Q: A phenylalanine juts from a helix in this site on a type II toxin-antitoxin system RelE/ParE family toxin, facing an antibody Fv.

The target: MFNLELSPDAFKFLKKSTKEVVSRVMNKIDKLREEPFPSDVKRIVNRKEKIFRVRVGDYRIQYIVDQTKNTIIISQIAKRARAY

The starting antibody: VH: QVQLQQSGPRLVRPSQTLSLTCAISGDSVTTKYVYWSWIRQSPSRGLEWLGRTLYLLRWVDDYAVSVKSRITVNPDTSRNQFTLQLNSVTPEDTALYYCARLLYRLQTLSGFFDYWGQGTLVTVSS VL: QSALTQPASVSGSPGQSITISCTGTSSDVGDDDYVSWYQQHPDKAPKVLLYETSKRPSGVSSRFSGSKSGNTASLTISGLQAEDQADYHCSSEIGGDYIVFGGGTKLTVL

Predicted structure:
Amino acid sequence: MFNLELSPDAFKFLKKSTKEVVSRVMNKIDKLREEPFPSDVKRIVNRKEKIFRVRVGDYRIQYIVDQTKNTIIISQIAKRARAY
Amino acid sequence: QVQLQQSGPRLVRPSQTLSLTCAISGDSVTTKYVYWSWIRQSPSRGLEWLGRTLYLLRWVDDYAVSVKSRITVNPDTSRNQFTLQLNSVTPEDTALYYCARLLYRLQTLSGFFDYWGQGTLVTVSS
Amino acid sequence: QSALTQPASVSGSPGQSITISCTGTSSDVGDDDYVSWYQQHPDKAPKVLLYETSKRPSGVSSRFSGSKSGNTASLTISGLQAEDQADYHCSSEIGGDYIVFGGGTKLTVL
Repeated sequence: MFNLELSPDAFKFLKKSTKEVVSRVMNKIDKLREEPFPSDVKRIVNRKEKIFRVRVGDYRIQYIVDQTKNTIIISQIAKRARAY
Repeated sequence: QVQLQQSGPRLVRPSQTLSLTCAISGDSVTTKYVYWSWIRQSPSRGLEWLGRTLYLLRWVDDYAVSVKSRITVNPDTSRNQFTLQLNSVTPEDTALYYCARLLYRLQTLSGFFDYWGQGTLVTVSS
Repeated sequence: QSALTQPASVSGSPGQSITISCTGTSSDVGDDDYVSWYQQHPDKAPKVLLYETSKRPSGVSSRFSGSKSGNTASLTISGLQAEDQADYHCSSEIGGDYIVFGGGTKLTVL
């Protein structure tokens, strides 16, 4: 099971979120700690760093996997842009 | 056991800078999800939170609106301590100052002050 | 002024139960907010009694209990004892980056 680190931005997002959103997002993060490369994962292209992304309802979670330290670093959590 | 030991001057003149130090034993100033905080107490205002600092990949600070333009909370990892700096003090800044550890719980996104320093009575007068 | 309203004083006799209220406004403390409670004896630093509205840290007597209904949190002290005579403060976090305290309540044990 991977260790978890939150960036300041991710931490601030969670602190300003409703309990429902936090529960859904943290449940997804806990699953990433068991399997950091789920079938729905996407890698963000055109970056020198390997940044991964998964979805939770209306939200996206961006993260980095440091396998040498057995750590998942959550870099951003954001609401998805609406389709219009 | 976590202990917070305060030090600093007890008398500061108006317009000067109030500086207090809180030394930490039994914990680290960089412990994840632990805020290091300053709170003051006076008869007229009761307990008043001033500000705090937290280490998450970088230092993150939160300050009370009433003092935001004058306050800095500075961590010192080499000495395992943190300081309060309050600029341009007036007699209204006379209070009993506490440092405190806020243990933050991710499960509930809430925190509480589980360890307090002994308090430092600071008088601001000419 | 405090964003959390507490009564200035309460009193009770040994063996009785007393309740101290802590009421926020919708702009400061709502239904979803957690409250912590602190006991402060004269010339001493505050000591945490309850966190997350109703949870006791290790070493705090089960005589202290907490609840919340709407925007009002309550601290209940059962089996009141002379050493319970102290000031009691509630606290909450607003918007994830701002801490507020209630005005404090002086408990007198008669």

How should I read the comparisons?

A: Every structure and binding outcome here is computed, not measured. Each round modifies the parent, the best design so far. Antibody residues are marked heavy or light, and unmarked ones, like that phenylalanine, F11, are the target's. Numbering is sequential along each chain.

Q: Heavy V60, in CDR-H2, rests against P8. How would you rate heavy V60->F?

A: Harmful, most likely. No reliable pose emerges, so crowding by the larger ring is only a guess.

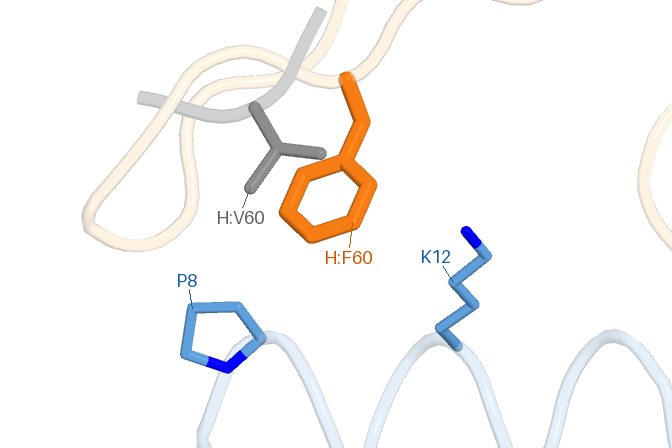
Heavy V60->F near P8 and K12, with the old side chain gray, the new one orange and target residues blue. Throughout, dashed lines are the polar contacts of just the one model drawn; the text counts only contacts that most of the models share.

Q: Take heavy L57->S, V60->D and L103->P with light G96->S. Heavy L57 touches S7 and P8, heavy V60 touches P8, heavy L103 has no steady contact, and light G96's backbone hydrogen-bonds to K15. True or false: binding weakens?

A: False; predicted binding is about equal, and the parent stays. Heavy D60 forms a salt bridge with K12 and light S96 adds contact with K15 and K16, perhaps offsetting heavy S57, which only grazes P8.

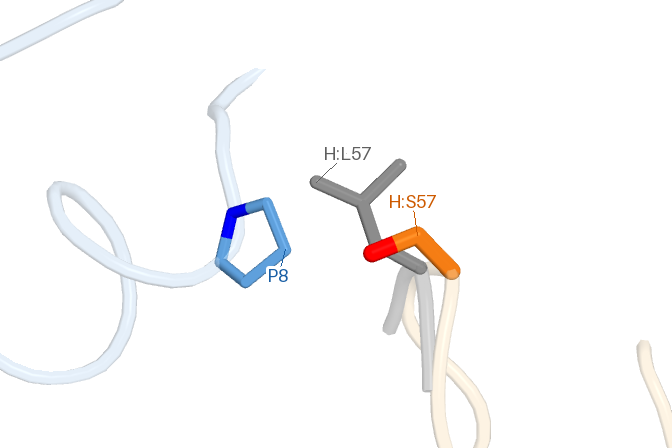
Heavy L57->S beside P8, with the old binder laid onto the new pose.

Q: How does light G96->A fare, at that CDR-L3 backbone link to K15?

A: It is predicted to fare worse, with no dependable pose. Serine fits there in the previous combination, so size alone is a doubtful explanation.

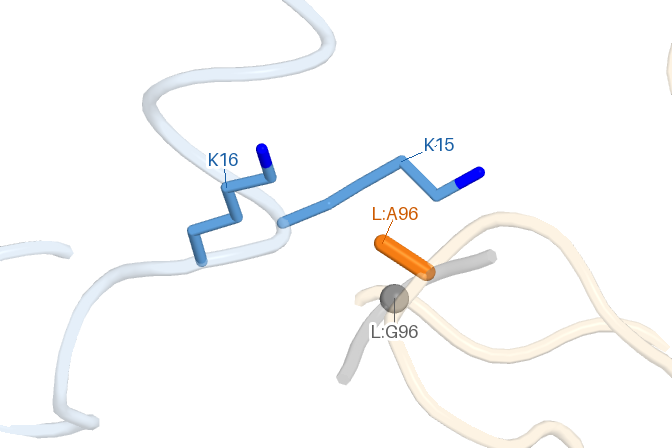
Light G96->A with K15 and K16.

Q: Heavy L109, in CDR-H3, lies against L14 and V22. Heavy L109->Y: gain, loss, or wash?

A: A large predicted gain, making this the parent. Tyrosine keeps both contacts and also reaches L6, F11, K15 and M26. Covering more of this mostly hydrophobic surface probably outweighs heavy L106's lost packing against L6 and F11.

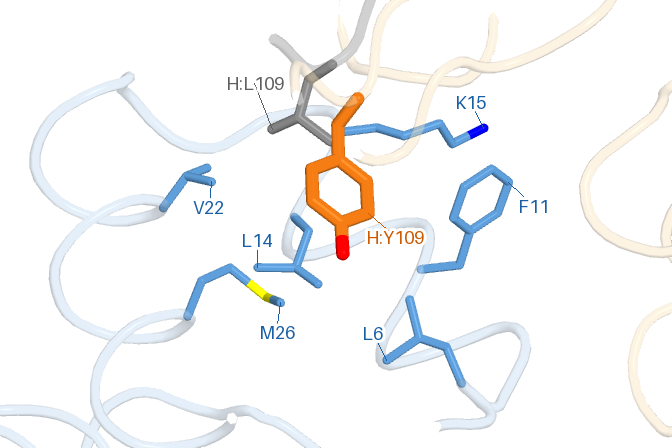
Heavy L109->Y among L6, F11, L14, K15, V22 and M26.

Q: Light T53, in CDR-L2, has no steady target contact. Rate light T53->D.

A: Likely harmful. The modelled aspartate only brushes K19, while light K68 comes near that like charge. Heavy R58 also loses a salt bridge with D9, and light D97 its contact with K12, which may contribute.

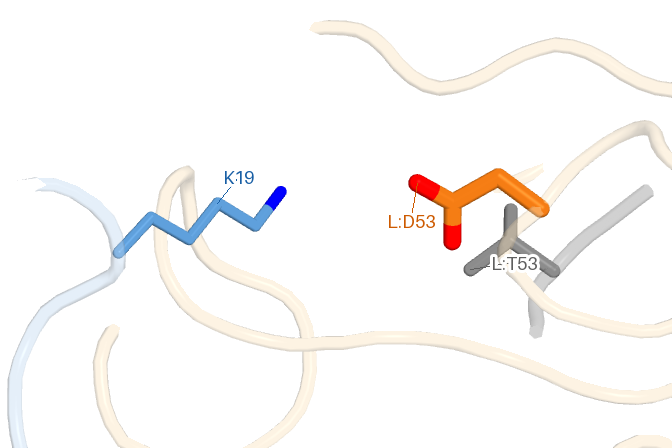
Light T53->D near K19.

Q: Heavy R52 sits close to K15, both positive. True or false: heavy R52->Q binds less well?

A: True, far less well in the prediction. Glutamine makes no steady contact, heavy L56 loses L6, and heavy Y109 loses L6 and M26. The arginine may support the loops' arrangement despite the apparent repulsion.

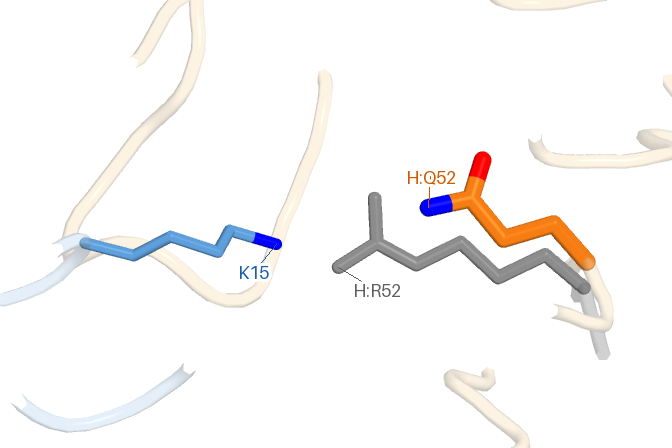
Heavy R52->Q near K15.

Q: Heavy Y33, in CDR-H1, hydrogen-bonds to L6's backbone and touches L6 and F11. How does heavy Y33->V fare?

A: Far worse, as modelled, with no trustworthy pose. Valine lacks both the hydroxyl and the ring's reach, which probably explains it.

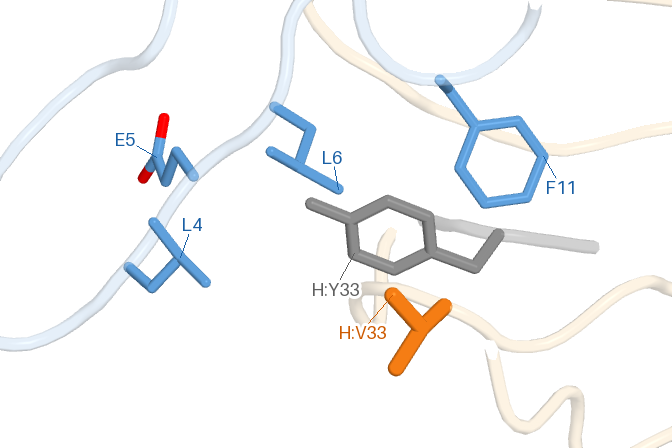
Heavy Y33->V with L4, E5, L6 and F11.

Q: Consider heavy V60->H and Y109->I with light D33->S and T53->D. Heavy V60 touches P8, heavy Y109 spans the patch around L14, and neither light residue has a steady contact. Gain, loss, or wash?

A: A predicted gain, and all four carry forward. Heavy H60 keeps P8, while heavy I109 covers just L14, K15 and V22. Light S33 makes a backbone hydrogen bond to K19, and light D53, unfavorable alone, now forms a salt bridge with it. Engaging K19 may help, but no single substitution can take the credit.

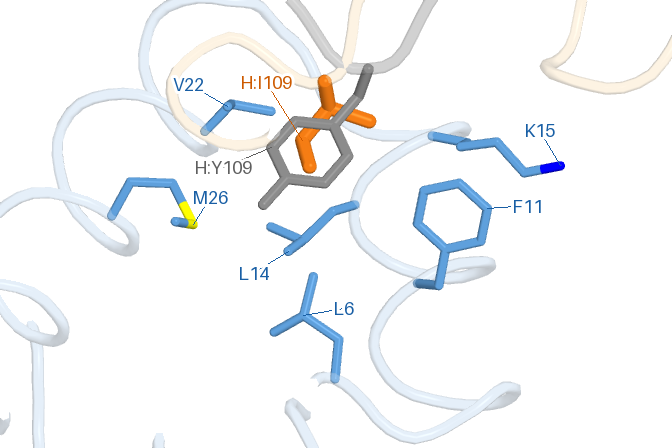
Heavy Y109->I among L6, F11, L14, K15, V22 and M26.

Q: Rate heavy L54->F, L57->I and R58->D with light D31->N. Heavy L54 touches F11, heavy L57 touches P8, heavy R58 grazes it, and light D31's backbone bonds to K19.

A: Harmful, most likely. Heavy D58 has no steady contact, while the others keep their modelled partners. The contacts don't explain the loss.

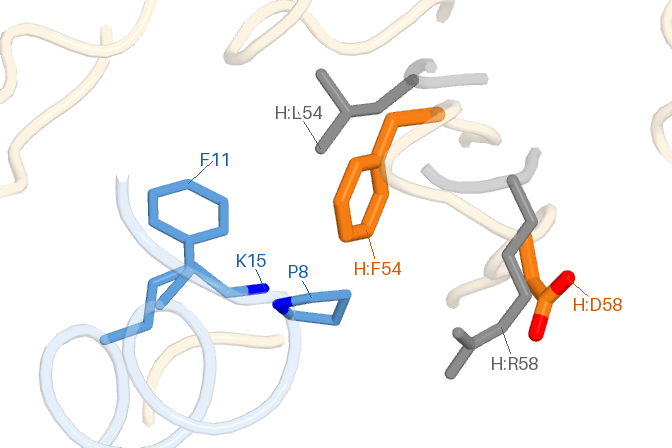
Heavy L54->F and R58->D with P8, F11 and K15.

Q: Now heavy L57->G and H60->D, both against P8, with light S33->N and G96->A, whose backbones bond to K19 and K15 respectively. True or false: binding weakens?

A: False; it is expected to bind about as well, and the parent stays. Both heavy positions lose P8, both backbone bonds persist, and light A96 leans on K15. That alanine is unfavorable alone in the starting design, so context seems to matter.

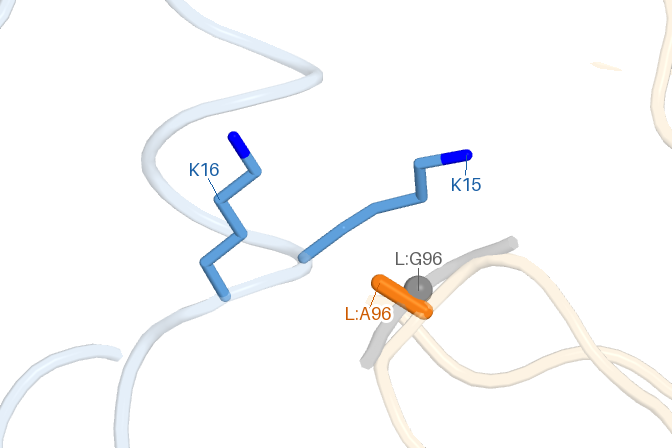
Light G96->A beside K15 and K16.

Q: Light I94, in CDR-L3, makes no steady contact. How does light I94->V fare?

A: About equally, by prediction, so isoleucine stays. Valine doesn't engage the target either, which probably makes the trim unimportant.

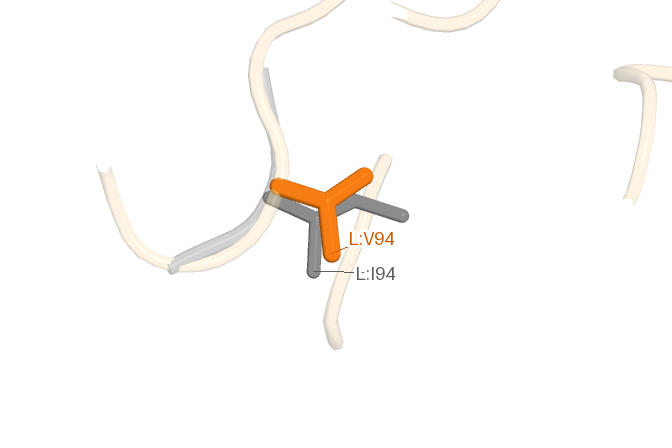
Light I94->V, with no target residue close enough to draw.

Q: Quick check on heavy L54->W, where leucine meets F11: gain, loss, or wash?

A: A computed loss. Tryptophan keeps F11 and adds K12, but heavy R58 now sits near that lysine. Repulsion or bulk may cancel the benefit of extra contact.

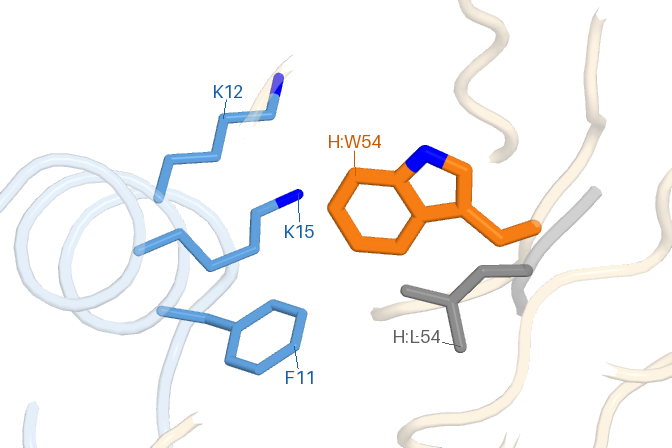
Heavy L54->W with F11, K12 and K15.

Q: Rate heavy I109->E with light D32->T, Y34->F and G96->K. Heavy I109 touches L14, K15 and V22; light D32 touches T18 and bonds to K19's backbone; light Y34 lies against K19; light G96 bonds to K15.

A: Very harmful, most likely, and the pose is uncertain. Glutamate on a hydrophobic patch and lysine beside K15 are plausible culprits, though neither is isolated.

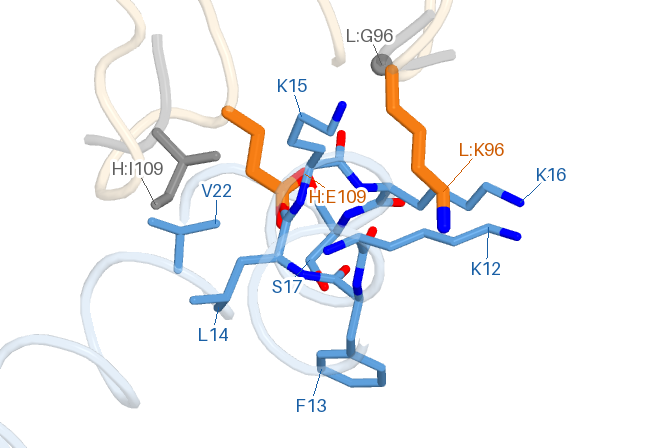
Heavy I109->E and light G96->K laid onto the earlier design's pose, near L14, K15, K16 and V22.

Q: Heavy L56 touches both P8 and F11. True or false: heavy L56->V binds less well?

A: True, according to the prediction. Valine keeps P8 but loses F11, apparently too short to span both.

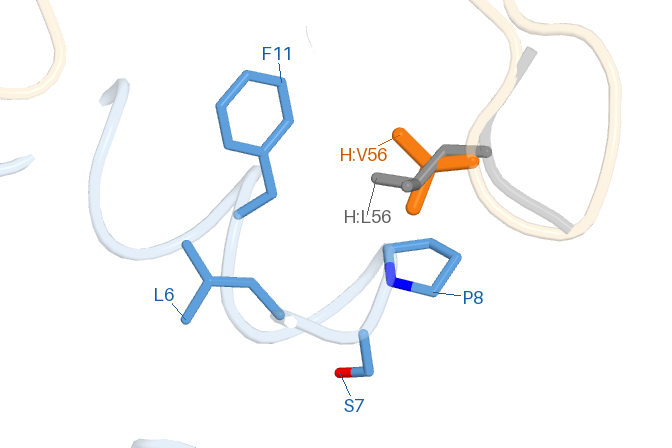
Heavy L56->V with L6, S7, P8 and F11.

Q: Heavy L106, in CDR-H3, only skims L4, L6, F11 and M26. How does heavy L106->H fare?

A: It is predicted to fare far worse. Histidine retains just a faint contact with M26. A polar ring probably suits these greasy surroundings poorly, however loose the leucine's contacts look.

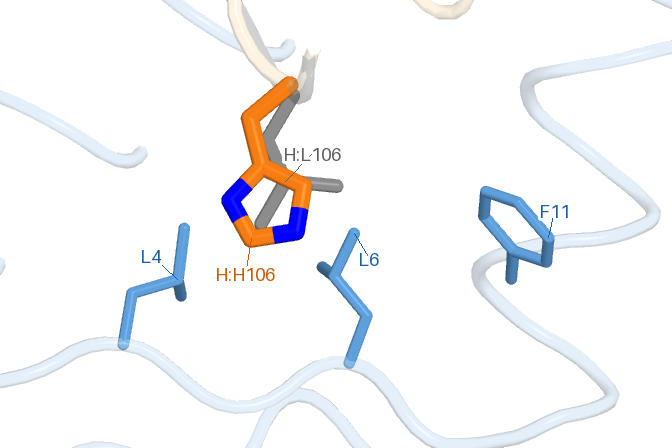
Heavy L106->H near L4, L6 and F11.

Q: Heavy L57 rests on P8 in this parent. Heavy L57->W: gain, loss, or wash?

A: A predicted gain, and it becomes the parent. Tryptophan keeps P8, adds S7 and I73, and hydrogen-bonds to E5. Its broad ring and NH donor seem suited to reaching the neighboring strands.

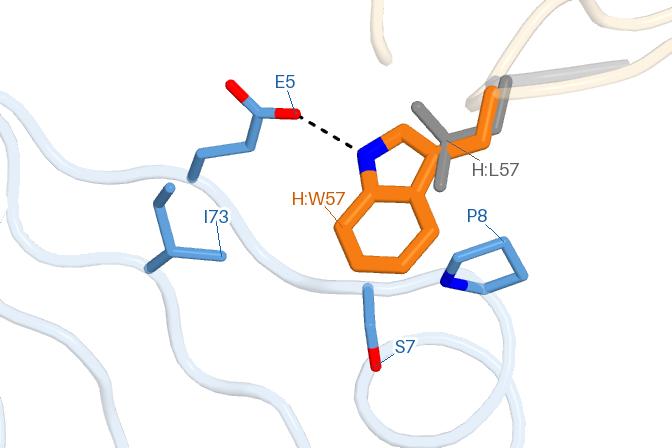
Heavy L57->W with E5, S7, P8 and I73.

Q: Rate heavy Y35->R and Y104->A with light G95->K and G96->F. Heavy Y35 and light G96 hydrogen-bond to K15, heavy Y104 touches F11 and K15, and light G95 grazes K16.

A: Strongly harmful, most likely, with no reliable pose. The set removes an aromatic contact and adds positive charge near target lysines, but the blame can't be divided.

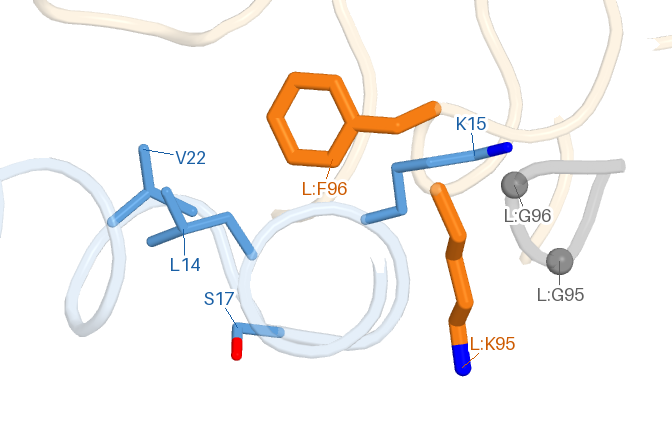
Light G96->F and G95->K with L14, K15, S17 and V22.

Q: Which design comes out best overall?

A: The one with heavy L57->W, V60->H and L109->I plus light D33->S and T53->D. It is predicted to bind far better than the start, with a confidently modelled interface.

Its sequence: VH: QVQLQQSGPRLVRPSQTLSLTCAISGDSVTTKYVYWSWIRQSPSRGLEWLGRTLYLWRWHDDYAVSVKSRITVNPDTSRNQFTLQLNSVTPEDTALYYCARLLYRLQTISGFFDYWGQGTLVTVSS VL: QSALTQPASVSGSPGQSITISCTGTSSDVGDDSYVSWYQQHPDKAPKVLLYEDSKRPSGVSSRFSGSKSGNTASLTISGLQAEDQADYHCSSEIGGDYIVFGGGTKLTVL

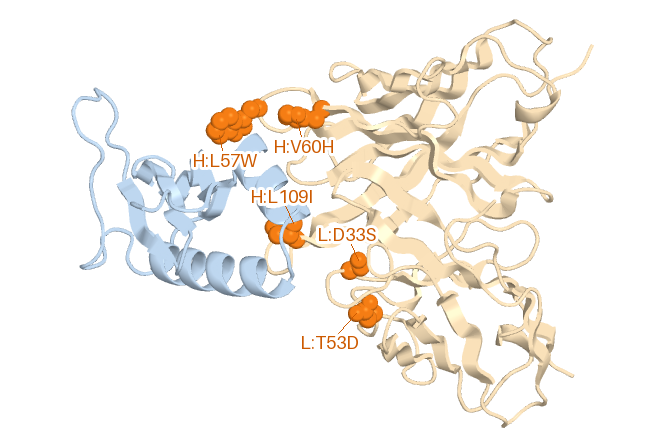
The whole final complex, target pale blue and binder pale orange, with side chains that differ from the start as orange spheres.

Q: What does this target want from a binder?

A: The predictions favor hydrophobic cover around F11 from heavy Y33, L54, L56 and Y104, with heavy Y33 also bonding to L6's backbone and leucine nearby at heavy 106. They favor tryptophan at heavy 57, reaching E5 and I73, and tyrosine or, in combination, isoleucine at heavy 109 against L14 and V22.

The target's lysines take polar partners: heavy Y35 and the light G96 backbone for K15, and light residues 31 to 33 for K19, joined by light D53, which is favored only in combination.

The predictions argue against shortening heavy Y33 or L56, enlarging heavy L54, putting histidine at heavy 106 or swapping heavy R52 for glutamine. Less certainly, they disfavor a charge at heavy 109 and new positive charges near K15 and K16.